Client: The target is a DUF2808 domain-containing protein from Cyanobacteriota.

Target sequence: MRKTAFICFSTVMVGFSLDVLPSLAQSFFSVPPVKINIHNPQFIEGRKNRTTISVVIPENAGASLRKIVLDQLPNIDTWDWGTQPPRVYTGLYSLRGKGRDGLATAELINDENTLMLSLDPAIDPGEQVNVVMRGFNPDASVYQWRTGLVPDGENPVTYQGPILRLNIYKYPHR

Starting binder: MSKEELKAKLQEFFEKNPEDFDDDEDDLEDMVFGLLFYVLQGPVNKEEARESFGDDFDEIIDYVFELARKNR

The predicted pose of the binder on its target:
């Protein structure tokens, strides 16, 4: 461990090695979760929705998933993720809730254009996590988000994921 | 009409596939009727519908598209 500095009167190198090692520790996905999807079965503007974000964390991801970040690209309206606590379940995406719930919770923080979902506990490799939010559809348009996935651990390196897209259609007779 | 047929099909589906931990069937019914409308109008294809509703709704999605085909 201390093979260099300690030759010279137990000086600086001891402190240097200790300080450098903790500050260089990074948490990152060895194999990033590239399969990120968003689902919304409500097509009509202004209607109540049930929007689900799904992330497949590969078995060899090398880290657990701590946070999901969606940053909305400029549009005529802003997505309403609602104020209810999100529901979290693992398994395939299912509107009938055919997965396993109760294994984690999510804290929702929404700052105008940025959705942050913090998972507790973090979701382990080999799982598909689904986070369900109940809000209202915005005005008809094509909505897009940049995704960010934050691994669990110290000094996390965020994975920048794909752009997600949802279409919202005008109410009939407008 | 197509709405009555779809409602009956949905009730049968929900009875065969009870909700495990999510109990908002009223919202799901509204969403499926919305799907029928936009399939009839033409902007939503079957792949988009399956992606939005998930695989466990494949029976309902197929039924909606068949109803739309018959009533175009």

Consultant: Every structure and outcome here is a computational prediction, not a measurement.

Client: Quick sanity check on the binder mutations F14L/D24E/L28R/E48L: gain, loss, or wash?

Consultant: A large predicted loss, with no reliable binding pose. Originally, binder Asp24 forms salt bridges with target Arg50 and Arg134, while Leu28 lies against target Arg50 and Leu95. Arginine at 28 may be repelled there, though the mutations aren't tested separately.

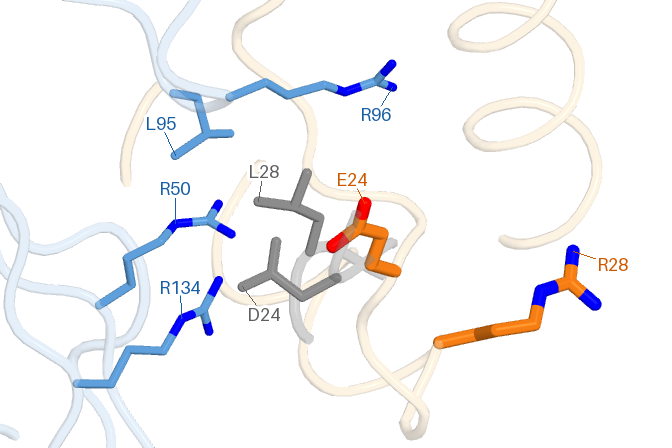
D24E/L28R near target Arg50, Leu95, Arg96 and Arg134, with old side chains gray, new ones orange and target residues blue. Here and below, any dashes link polar atoms that lie close in one sampled model; the text counts only contacts that most of the models share.

Client: Your verdict on D24W/M31V/F37D/G54Y: a help, a hindrance, or neither?

Consultant: A major predicted hindrance; no convincing complex forms. Tryptophan cannot supply Asp24's salt bridges, valine may fall short of Met31's contacts with target Pro41, Gln42 and Asn49, and aspartate puts charge where Phe37 meets target Pro172.

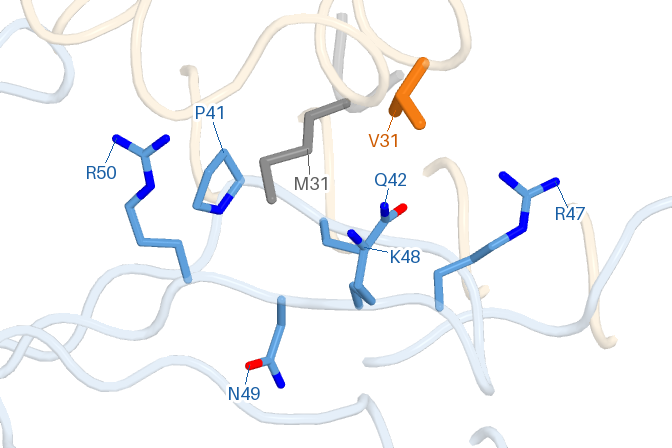
M31V overlaid on the earlier pose, near target Pro41, Gln42 and Asn49.

Client: Does D22S/G34I/E48W gain or lose affinity against the incumbent, still the starting design?

Consultant: It loses much of its predicted affinity, and its placement is uncertain. Serine removes the charge pairing binder Asp22 with target Arg50, Arg87 and Arg134. Added bulk at 34 and 48, both marginal contacts before, could also interfere.

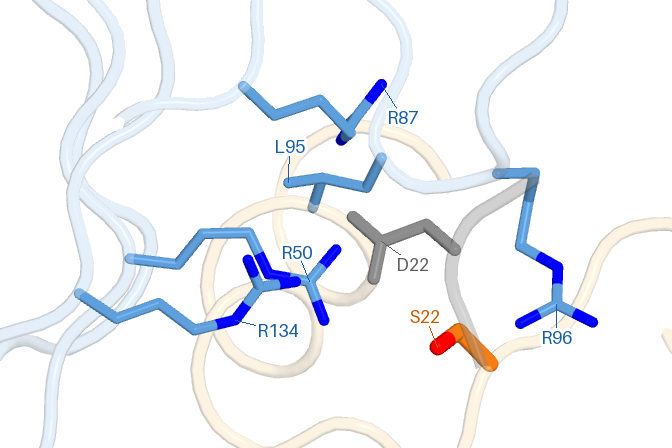
D22S overlaid on the earlier pose, near target Arg50, Arg87 and Arg134.

Client: Assess whether D20E/F53Y damages binding.

Consultant: It does; predicted binding suffers badly, leaving no dependable pose. Binder Asp20 makes a backbone hydrogen bond with target Arg96 and a salt bridge with Lys98. Phe53 nestles against target Pro41, Phe43 and Leu95, where an added hydroxyl may be unwelcome. Even conservative mutations can be costly.

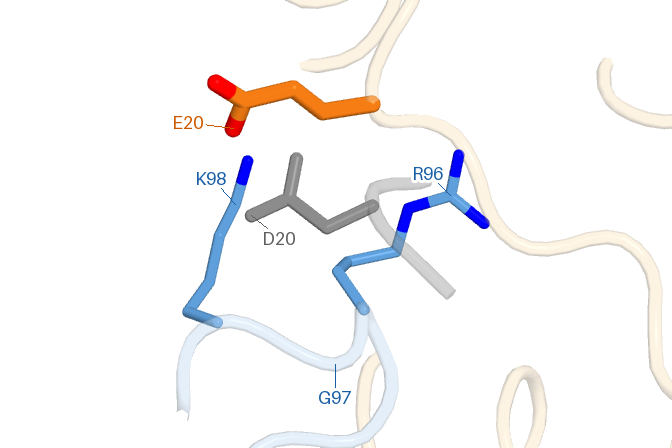
D20E overlaid on the earlier pose, near target Arg96 and Lys98.

Client: Is binding preserved in M31W/D56T?

Consultant: No, it's predicted to fall sharply, with no settled docking. Tryptophan may be too bulky for Met31's place beside target Pro41 and Gln42, and threonine may disturb Asp56's hydrogen bond to target Ser94.

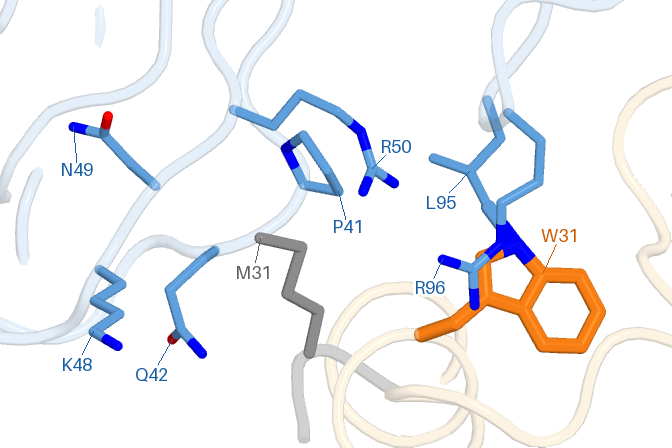
M31W near target Pro41, Gln42 and Asn49.

Client: E25N/F53L: gain, loss, or wash?

Consultant: A heavy predicted loss, without a trustworthy pose. Asparagine cannot keep Glu25's salt bridge to target Arg96, and leucine may fill Phe53's hydrophobic site less completely. Either could be responsible.

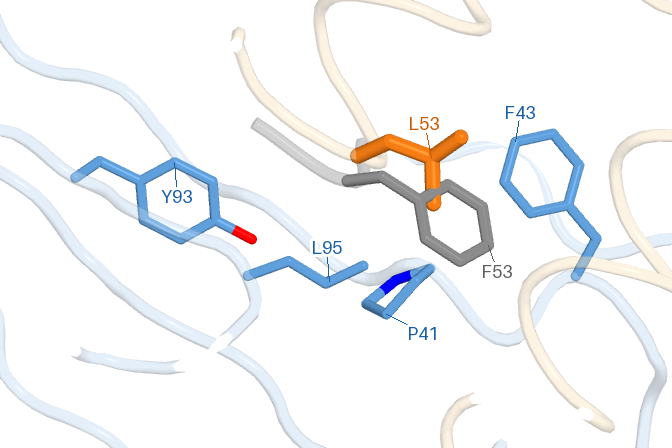
F53L near target Pro41, Phe43 and Leu95.

Client: Is F21L/Y38L a help, a hindrance, or neither?

Consultant: A predicted help, and it becomes the incumbent. In the binder's second helix, Leu38 keeps tyrosine's contacts with target Phe43, Ile44 and Tyr169 but drops its hydrogen bond to the Lys170 backbone. Loop residue Leu21 gives up phenylalanine's contacts around target Arg87 and Tyr89, and binder Asp22 and Asp24 lose salt bridges. These losses don't explain the gain.

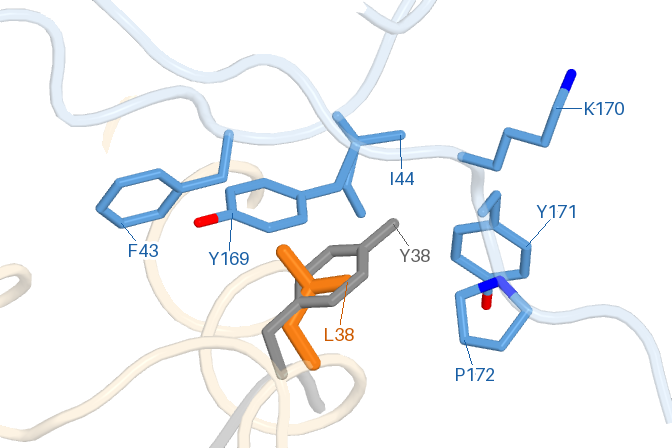
Y38L near target Phe43, Ile44, Tyr169 and Lys170.

Client: Does M31L/L38Y/S52H/D56E gain or lose affinity?

Consultant: It loses heavily in predicted affinity. Tyr38 regains its hydrogen bond but leaves target Phe43, while Leu31 misses target Asn49. His52 trades serine's backbone bond to target Tyr93 for bonds to Asn40 and Asn167, and Glu56 bonds to target Leu95 instead of Ser94. The new bonds apparently don't compensate.

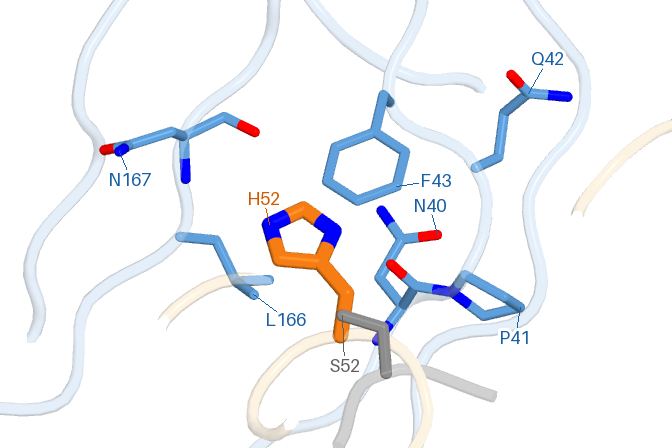
S52H near target Asn40, Phe43 and Asn167.

Client: Does D27Q/G54R/D56Y damage binding?

Consultant: It does, severely, in the prediction, and no clear pose emerges. Binder Asp27 pairs with target Lys48 and Arg134, and Asp56 bonds to target Ser94. Removing both acids while adding arginine probably suits this positively charged surface poorly.

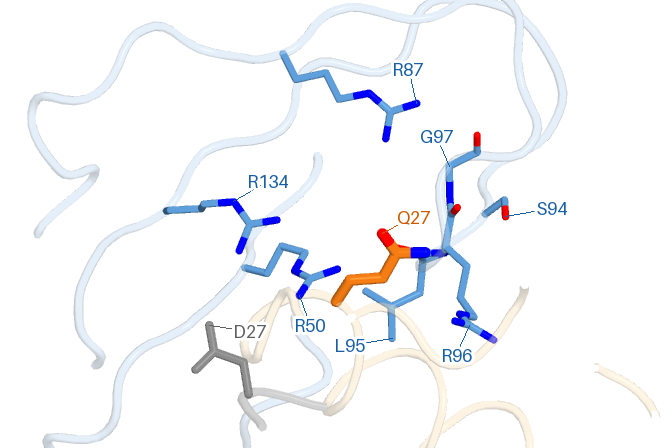
D27Q overlaid on the earlier pose, near target Arg50 and Arg134.

Client: Is binding preserved in D24W/M31F/P43V/S52L?

Consultant: No, predicted binding drops steeply and the arrangement is unresolved. Binder Met31 and Ser52 both rest against target Pro41, so larger replacements may crowd it. The design also alters Pro43's contact with target Tyr169 and Asp24's faint one with Arg50.

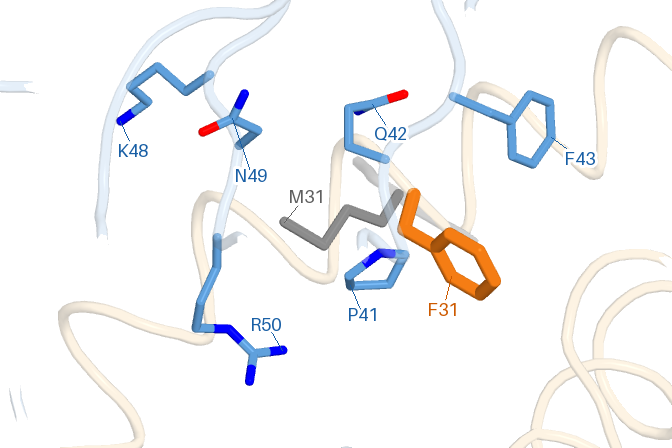
M31F near target Pro41, Gln42 and Asn49.

Client: Quick check on F37D/L38Y/V44F/S52Y: gain, loss, or wash?

Consultant: A large predicted loss, with no credible docking. Binder Leu38, Val44 and Ser52 all touch target Phe43, and making them all aromatic may overfill that space. Aspartate also replaces Phe37's ring against target Tyr171.

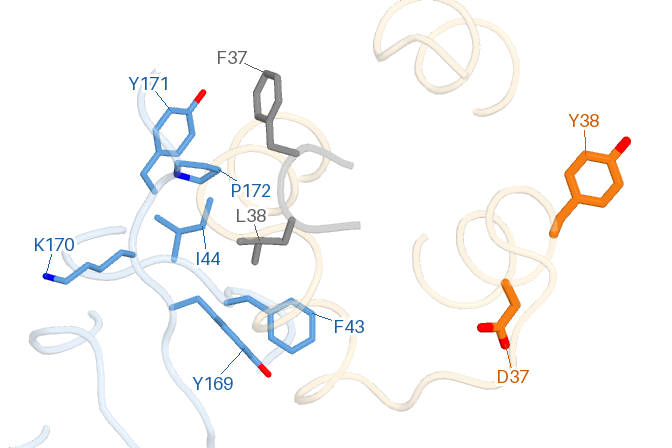
L38Y/F37D overlaid on the earlier pose, near target Phe43, Tyr169 and Tyr171.

Client: Your verdict on M31Q/F37L/S52A?

Consultant: Neither help nor hindrance in the prediction, so the incumbent stays. Gln31 keeps target Pro41 and Gln42 but loses Asn49; Leu37 keeps target Tyr171 and adds Pro172. Ala52 retains target Phe43 and the bond to Tyr93, which uses the binder's backbone and needs no serine hydroxyl.

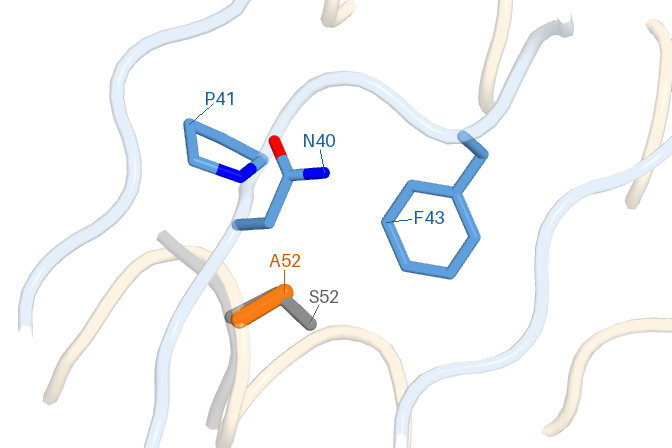
S52A near target Asn40, Pro41 and Phe43.

Client: Does D27E/P43K/D55P gain or lose affinity?

Consultant: It gains predicted affinity and becomes the incumbent. The longer Glu27 keeps target Arg134 and swaps Lys48 for Arg50. Binder Lys43 stays against target Tyr169 and adds a backbone hydrogen bond, plausibly because it has the amide hydrogen proline lacks. Pro55 only grazes target Tyr93. No mutation earns the credit alone.

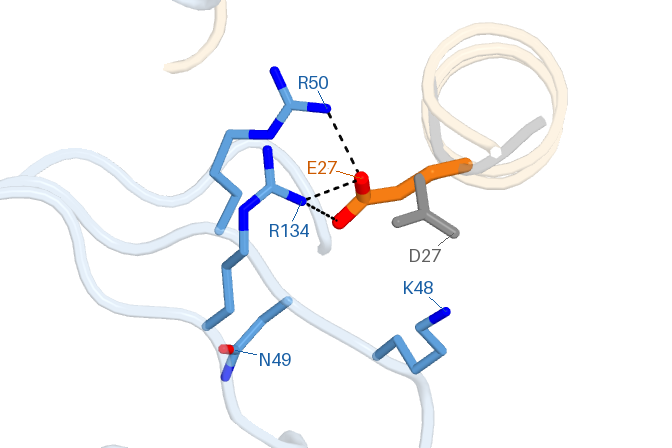
D27E near target Lys48, Arg50 and Arg134.

Client: Assess whether L21M/E48M/F57Q damages binding.

Consultant: It does; predicted binding suffers greatly. Met21 gains contact with target Arg96 and Met48 stays peripheral, but Gln57 keeps only target Leu95, losing phenylalanine's contact with Arg96. Binder Glu19 and Asp24 also lose salt bridges. Glutamine may cover Leu95 poorly, or the acidic loop may be unsettled.

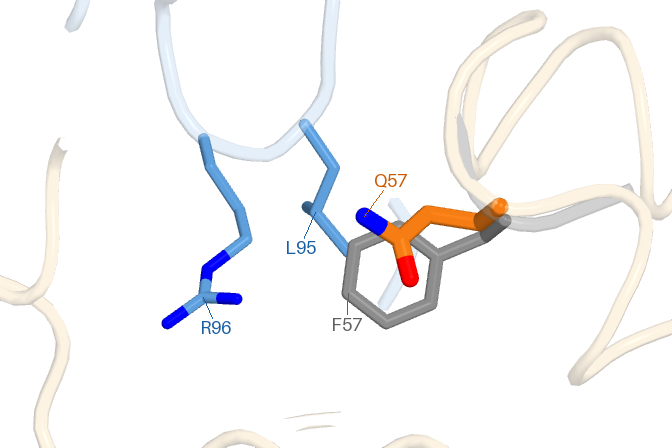
F57Q near target Leu95 and Arg96.

Client: Is binding preserved in E19M/D23V/F37L/S52A?

Consultant: Preserved and improved, by prediction; this is the new incumbent. Met19 stays against target Arg96 without glutamate's salt bridge to Lys98, and Val23 brushes target Leu95. Binder Asp22 gains a salt bridge to target Arg50 and a backbone bond with Leu95. Leu37 adds target Tyr171, while Ala52 keeps Phe43. F37L/S52A was neutral alongside M31Q, so the loop mutations may matter more, but that is an inference.

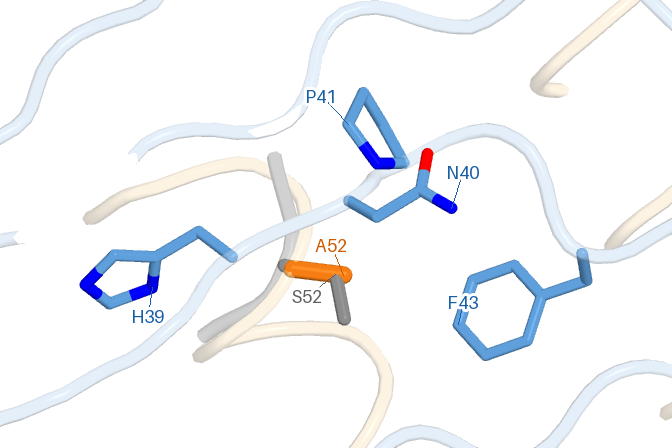
S52A near target His39, Pro41 and Phe43.

Client: D22Q/L38P/F57Y: gain, loss, or wash?

Consultant: A predicted loss. Gln22 touches only target Arg96, surrendering aspartate's salt bridges to Arg50 and Arg134 and its backbone bond with Leu95. Pro38 loses target Ile44 and Pro172 and may strain its helix. Tyr57 still meets target Leu95.

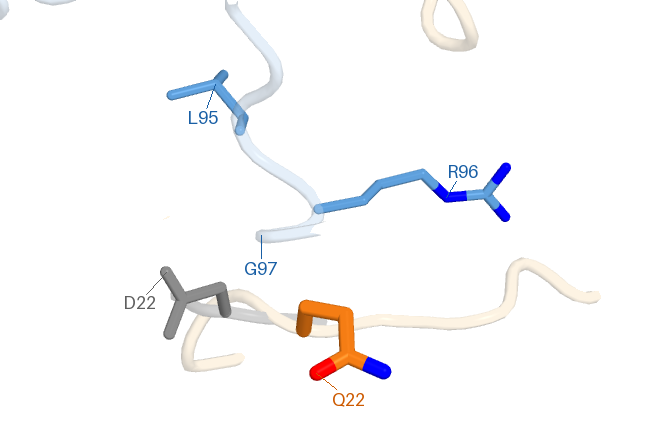
D22Q near target Leu95 and Arg96, with the old binder overlaid on the new pose.

Client: Is V23F/L38Y a help, a hindrance, or neither?

Consultant: A predicted hindrance. Phe23 sits more fully against target Arg50 and Leu95, but neighboring Asp22 loses its backbone bonds to target Leu95 and Arg134, perhaps displaced by the ring. Tyr38 recovers the bond to target Lys170 while losing Pro172.

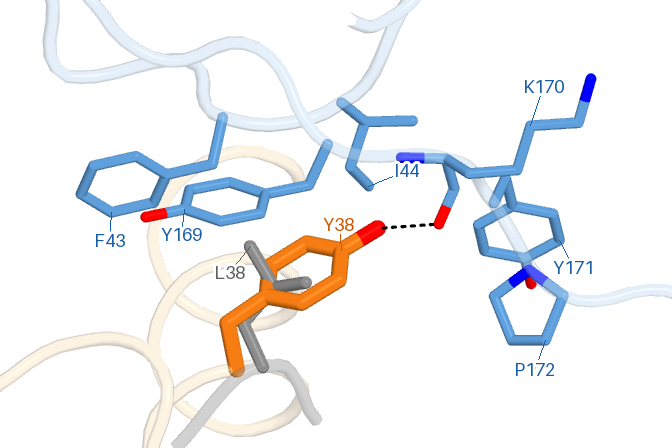
L38Y near target Phe43, Tyr169, Lys170 and Pro172.

Client: Which design is best overall?

Consultant: The one accumulating F21L/Y38L, D27E/P43K/D55P and E19M/D23V/F37L/S52A. It is predicted to bind far better than the start, with a confidently modelled interface.

Final binder: MSKEELKAKLQEFFEKNPMDLDVDEDELEDMVFGLLLLVLQGKVNKEEAREAFGPDFDEIIDYVFELARKNR

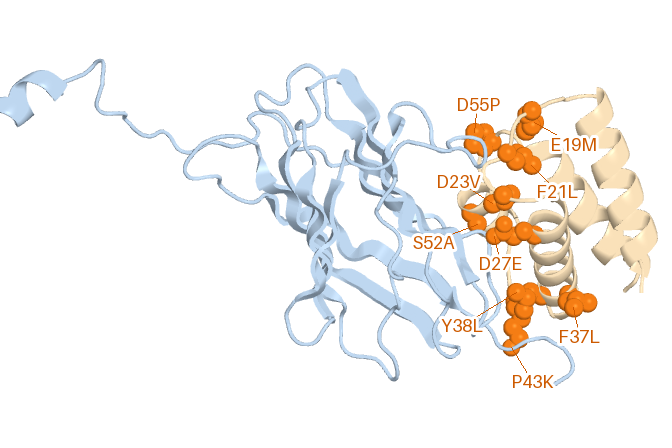
The final complex, with the target pale blue, the binder pale orange and side chains differing from the start as orange spheres.

Client: What does this target want from a binder?

Consultant: The predictions favor acids at binder positions 22 and 27, facing target Arg50 and Arg134. They also favor hydrophobic cover for target Phe43, Ile44 and Tyr169 through Pro172, supplied by Leu35, Leu37, Leu38 and Val44, with binder Lys43's backbone bonding to Tyr169. Binder Met31 and Phe53 suit target Pro41, Leu21 and Phe57 suit target Leu95, and Asp56 suits target Ser94 and Arg96. Position 52 does best small.

They disfavor neutralizing 22 or 27, adding arginine near the basic patch, aspartate at 37, aromatics at 31, bulk at 52, and restoring tyrosine at 38. Every design changes several residues, so each preference remains an inference from combinations.